# Side-chain swaps in a minibinder against a DUF427 domain-containing protein

The binder covered a patch of its target, a DUF427 domain-containing protein from Hyphomicrobiales, where strands and loops presented tyrosine rings among polar and charged side chains. Nothing was measured at the bench; every structure and effect on binding was computed.

Target sequence: MFQEIINPDNSEHKASISSLDKTVTVASDGIELARSDNAIIVSEQSSRGAYPPVIYIPLDDVSSRLTPVEDKTTYCPLKGDASYFTFNGREVAWSYDRPLEGSQILKNYTAFYADRATITEG

Starting minibinder, 69 residues: MLSEEEIRAILLDPGGPPGEDLDNPNLTARENLAAMGFPVENYSEEDLDRIWDAFKRWQAEIREERRRQ

At the outset, the binder's third helix laid W58, Q59, I62 and R66 against target Y75. Binder loop residues F38 and P39 rested on target R48, binder E20 lay against target Y113, and binder D13 hydrogen-bonded to target S47. Each trial made a swap in the binder, starting from the best design so far.

Trial 1. P14→M yielded a binder predicted to grip the target more firmly than the starting design. In the loop after the first helix, the proline had only grazed target H13 and R48, and the methionine made similarly light contact with target H13, Y51, C76 and P77. The clearer gains were nearby: binder I10 settled on target R48, binder D13 hydrogen-bonded to target N10, and the backbone of binder G15 bonded to target Y51, although binder R66 came off target Y75. Removing the proline's constraint may have let the loop seat itself better. The swap was kept.

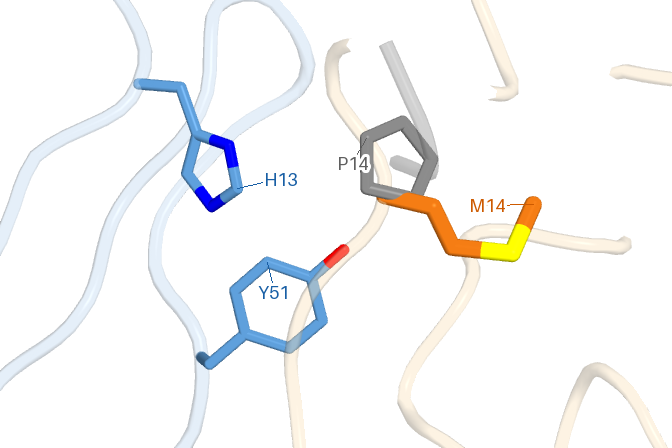
P14→M, with the old side chain in gray, the new one in orange, and target H13 and Y51 in blue. Here and below, any dashes link polar atoms that lie close in one sampled model; the description keeps to bonds found in a majority of the models.

Trial 2. Upon F38→M, the modelled complex formed about as readily as with the best design so far. This loop phenylalanine had brushed target R48 and Y51, and the methionine brushed only Y51. The ring apparently contributed little that a flexible hydrophobic chain could not supply. F38 stayed.

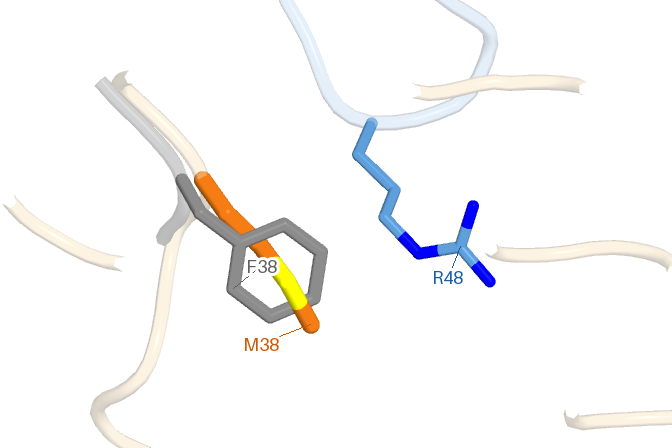
F38→M, shown with target R48.

Trial 3. The G37→A variant's predicted affinity was higher than that of the best design so far. The loop glycine had scarcely reached target Y51, whereas the alanine packed against it, and binder Y43 gained a hydrogen bond to target R48. A methyl group can cover part of an aromatic ring with no flexible side chain to immobilize, which plausibly accounted for the gain. The alanine was carried forward.

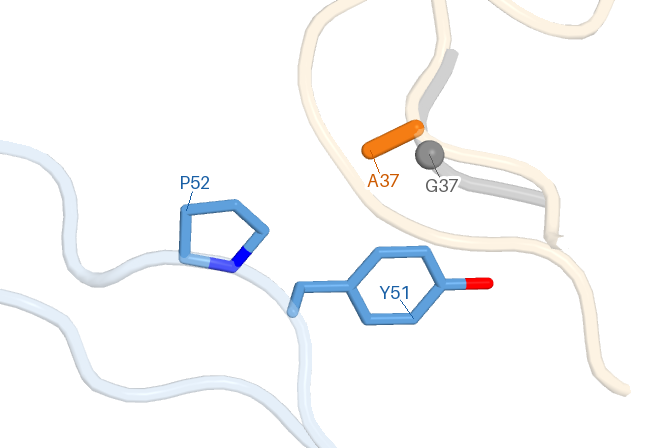
G37→A, shown with target Y51 and P52.

Trial 4. The E20→F mutant was expected to bind far more avidly than the best design so far. By this stage the loop glutamate lay against target R116, forming a salt bridge with it, while its backbone bonded to target K72. Phenylalanine gave these up to pack on target T74. Meanwhile the backbone of binder G19 picked up target R116, binder A37 met target P52, and binder Y43 lost its bond to target R48. Exposed salt bridges often earn little in water, so covering the threonine with a ring, while the arginine found another partner, was probably a favorable exchange. F20 was adopted.

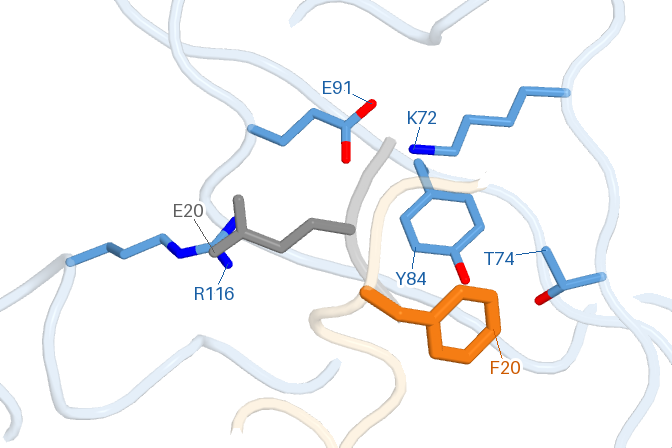
E20→F, shown with target K72, T74, Y84, E91 and R116.

Trial 5. The binder with G19→Q was predicted to bind about as avidly as the best design so far. The glutamine reached from the loop onto target W94 and Y113, but the glycine's backbone bond to target R116 disappeared, as did that between binder P18 and target Y113. New packing and lost hydrogen bonds seem to have cancelled, and the glycine remained.

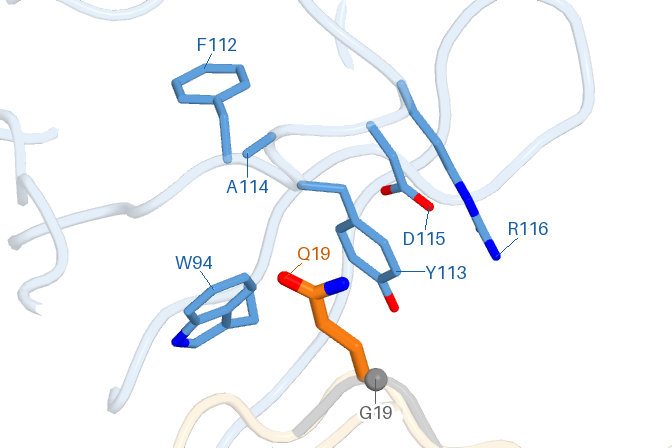
G19→Q, shown with target residues including W94, Y113 and R116.

Trial 6. Introducing D13→E left computed binding essentially intact. From the first helix, the aspartate already hydrogen-bonded to target N10 and S47, packed against S46 and formed a salt bridge with R48. Glutamate preserved all this, adding packing on target H13 and R48 and a backbone bond to target Y51, while binder A37 slipped off that tyrosine. The shared carboxylate was probably what mattered, with either length accommodated. D13 was retained.

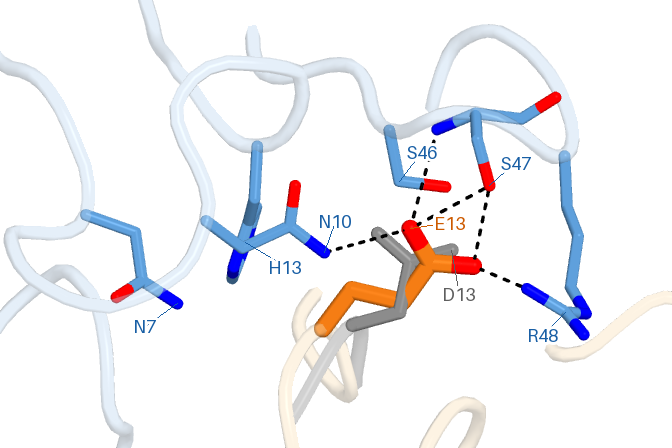
D13→E, shown with target N7, N10, H13, S46, S47 and R48.

Trial 7. R66→Y gave a binder modelled to hold the target less firmly than the best design so far. The arginine, on the third helix, had formed a salt bridge with target D81, albeit near the like charge of target R98. Tyrosine hydrogen-bonded to D81 and packed against it, and binder Q59 gained contact with target T74. The charge pair was apparently worth more than these contacts and the relief of repulsion together, so R66 stayed.

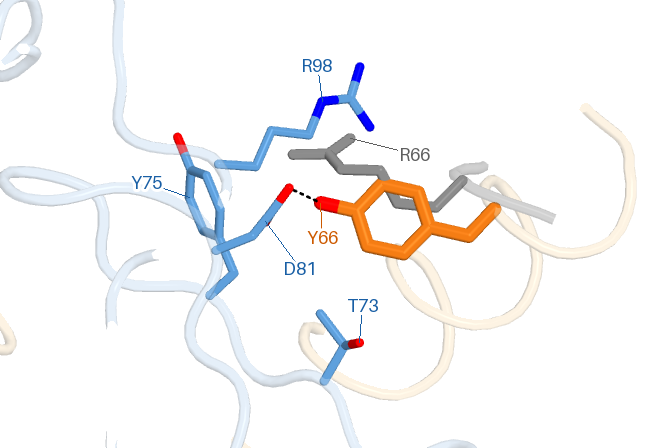
R66→Y, shown with target T73, Y75, D81 and R98.

Trial 8. With L12→K, the complex was predicted to form about as readily as before. Leucine and lysine at this first-helix position both bonded to target N7 through the backbone, which likely explained the indifference to charge. Binder D13 gained packing on target H13 without evident benefit, and the lysine was not taken up.

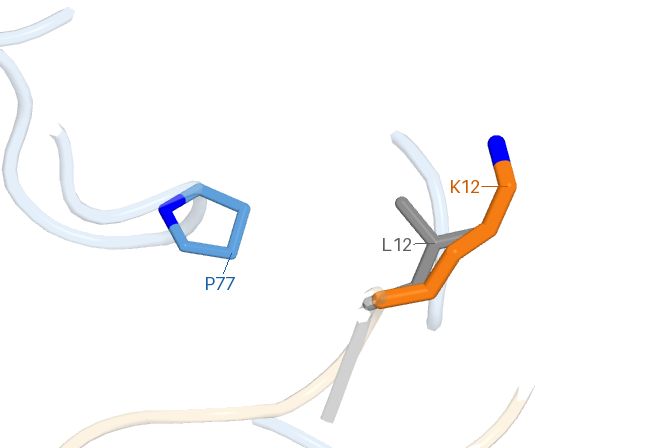
L12→K, shown with target P77.

Trial 9. The computed affinity of the L22→Y variant was lower than that of the best design so far. The loop leucine had just skimmed target T74, and the tyrosine found no lasting contact with the target. So small a change at the interface did not explain the loss well. L22 was left in place.

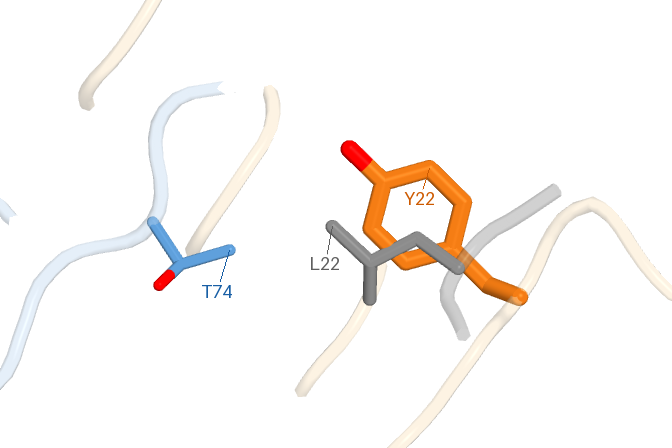
L22→Y, shown with target T74.

Trial 10. The G15→N mutant was predicted to bind far less avidly than the best design so far. Asparagine kept the backbone bond to target Y51, packed on that ring and hydrogen-bonded to target K79. Further along the loop, however, binder G16 lost its backbone bond to target E44, binder P17 left target W94, and binder P18 lost its backbone bond to target Y84. Glycine permits backbone shapes that are costly for other residues, and it probably allowed this whole stretch to fit. G15 stayed.

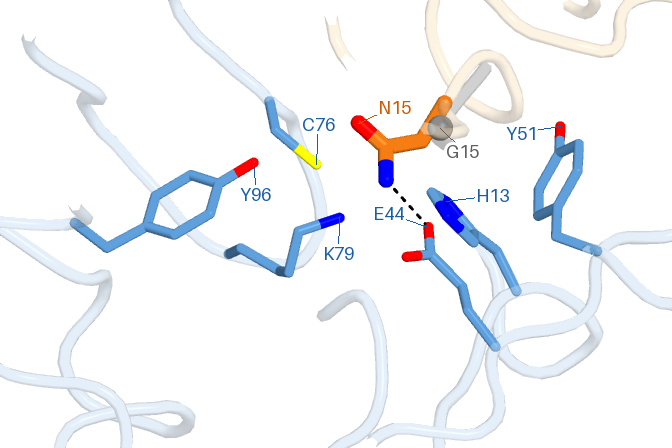
G15→N, shown with target residues including E44, Y51 and K79.

Trial 11. The binder with L12→Q was expected to bind more avidly than the best design so far. Where leucine had offered only a backbone bond to target N7, glutamine added a side-chain hydrogen bond to it, packing on target N10, and backbone bonds to target N10 and H13. Binder P17 also gained target Y113, while binder D13 lost its bond to the backbone of target S47. Since lysine had made no real difference here, the benefit probably came from an amide that both donates and accepts hydrogen bonds, rather than from polarity alone. Q12 was carried forward.

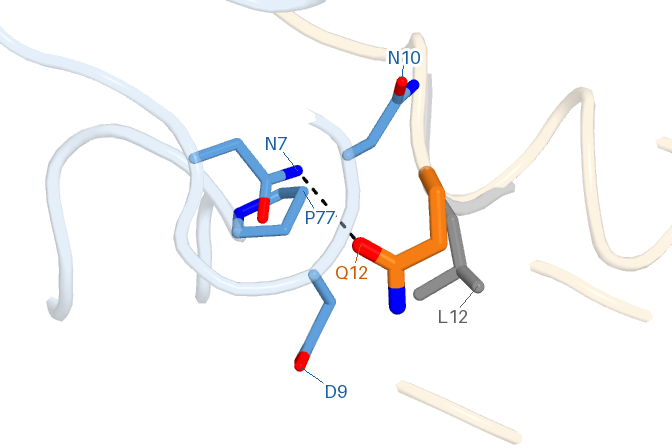
L12→Q, shown with target N7, D9, N10 and P77.

Trial 12. Introducing G16→Q sharply lowered predicted binding. The loop glycine's backbone bond to target E44 gave way to a side-chain bond, with packing on target E44 and V54. Binder P17 then lost target Y113, and binder P18 lost its backbone bond to target Y84. As at binder position 15, making room for a side chain seems to have displaced the prolines. The glycine was retained.

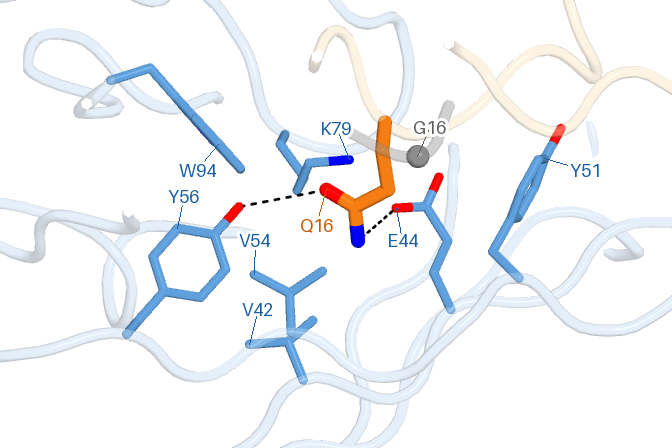
G16→Q, shown with target residues including E44, V54 and W94.

Trial 13. F20→L produced a binder computed to grip far less firmly than the best design so far. Leucine abandoned target T74 for target Y113 and restored the backbone bond to target K72. Binder D13 regained the backbone of target S47 but lost target Y51, and binder Q12 lost its side-chain bond to target N7 and its backbone bond to target N10. Hydrophobicity alone was apparently insufficient; with glutamate also inferior, the ring's size and flatness may have been what positioned the loop. F20 stayed.

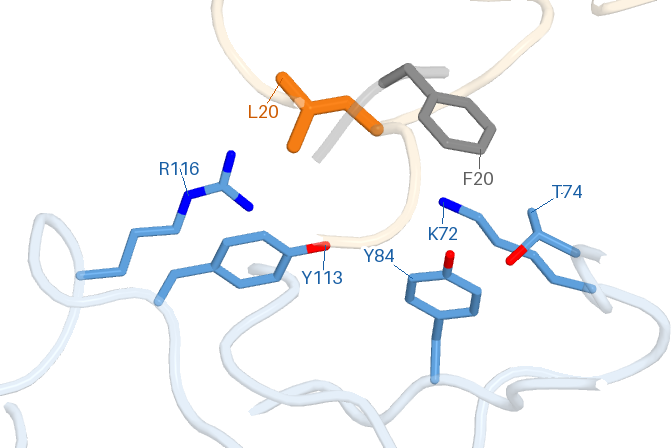
F20→L, shown with target K72, T74, Y84, Y113 and R116.

Trial 14. After I10→Y, the modelled complex formed less readily. The isoleucine, in the first helix, had packed against target R48, which the tyrosine hardly touched. Binder D13 recovered its bond to the backbone of target S47, but that did not compensate. A compact aliphatic group probably fitted the arginine's hydrocarbon stem better, and I10 was kept.

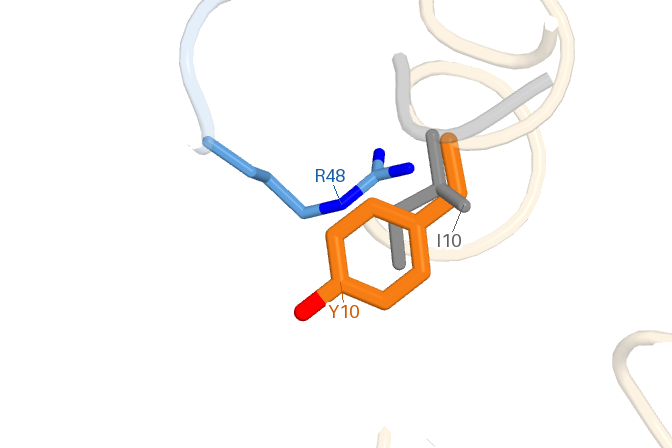
I10→Y, shown with target R48.

Trial 15. The M36→V variant's predicted affinity was far lower than that of the best design so far. Both residues made only glancing contact with target Y51, so the contacts did not explain the drop. A β-branched valine may have disturbed the second helix or its packing within the binder. The methionine remained.

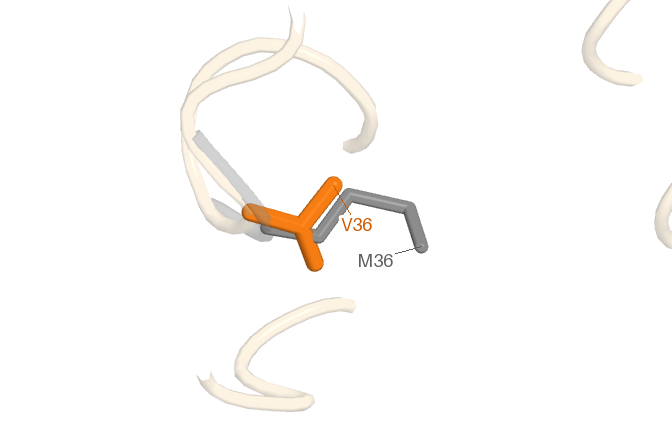
M36→V, with no target residue close enough to be drawn.

Trial 16. The I10→R mutant was expected to bind far less avidly than the best design so far. Arginine lost the isoleucine's packing on target R48 and found no stable partner, while binder Q12 lost hydrogen bonds to target N7, N10 and H13. Binder P39 moved onto target R48, and binder D21 gained a salt bridge with target K72 but approached the like charge of target E91. As with tyrosine, lost packing probably hurt, perhaps compounded here by repulsion between the arginines. The swap was dropped.

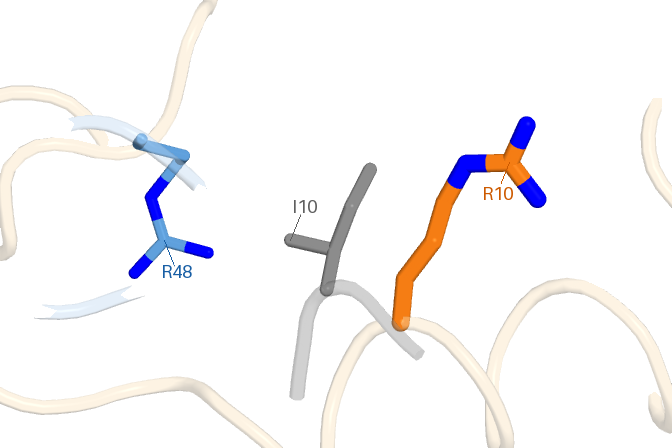
I10→R, shown with target R48.

Trial 17. The binder with A9→D was predicted to bind about as avidly as the best design so far. Either residue at this first-helix position only brushed target R48, and the aspartate made no salt bridge. An opposite charge merely in the vicinity seemed to add little, and A9 stayed.

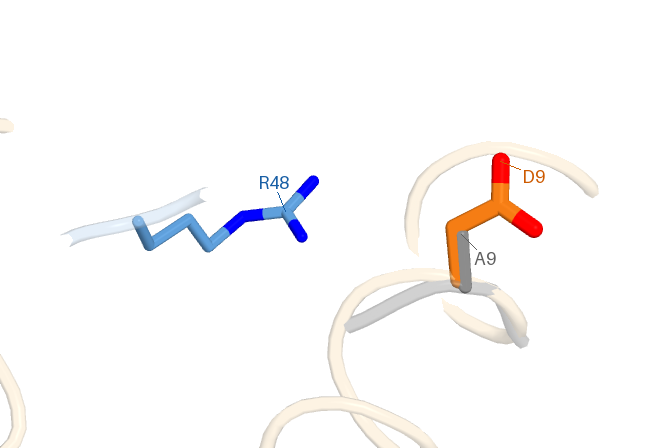
A9→D, shown with target R48.

The best design overall carried L12→Q + P14→M + E20→F + G37→A. It was predicted to bind far better than the start, with a confidently modelled interface.

Final sequence: MLSEEEIRAILQDMGGPPGFDLDNPNLTARENLAAMAFPVENYSEEDLDRIWDAFKRWQAEIREERRRQ

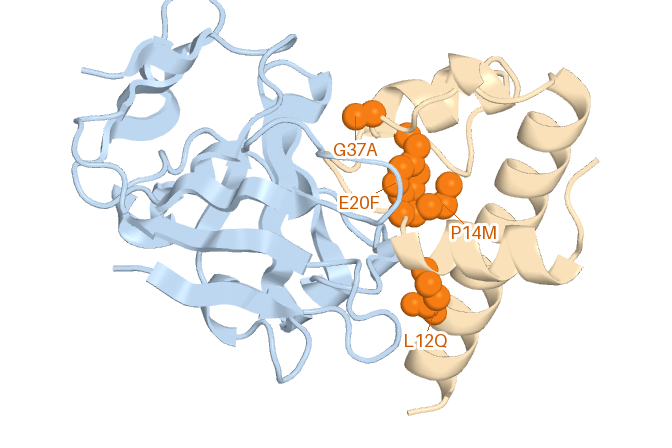
The whole final complex, with the target in pale blue, the binder in pale orange, and side chains that differ from the start as orange spheres.

In the binder's first helix, the predictions favored an aliphatic I10 against target R48, an amide at position 12 for target N7 and N10, and a carboxylate of either length at position 13 for target N10, S47 and R48. In the following loop they favored methionine over proline at position 14 and glycines at 15 and 16, which appeared to let binder P17 and P18 lie among target Y84, W94 and Y113. An aromatic ring at binder position 20, against target T74, brought the largest predicted gain, and a small alanine suited position 37 beside target Y51 and P52. On the third helix, binder W58, Q59 and I62 covered target Y75 but were never varied, while a positive R66 was preferred opposite target D81.

The predictions argued against side chains on binder G15 or G16, leucine at 20, tyrosine or arginine at 10, and tyrosine at 66. They also disfavored tyrosine at 22 and valine at 36, although those positions scarcely met the target. Above all, they favored preserving the fit of the glycine- and proline-rich loop over adding side-chain contacts at its expense.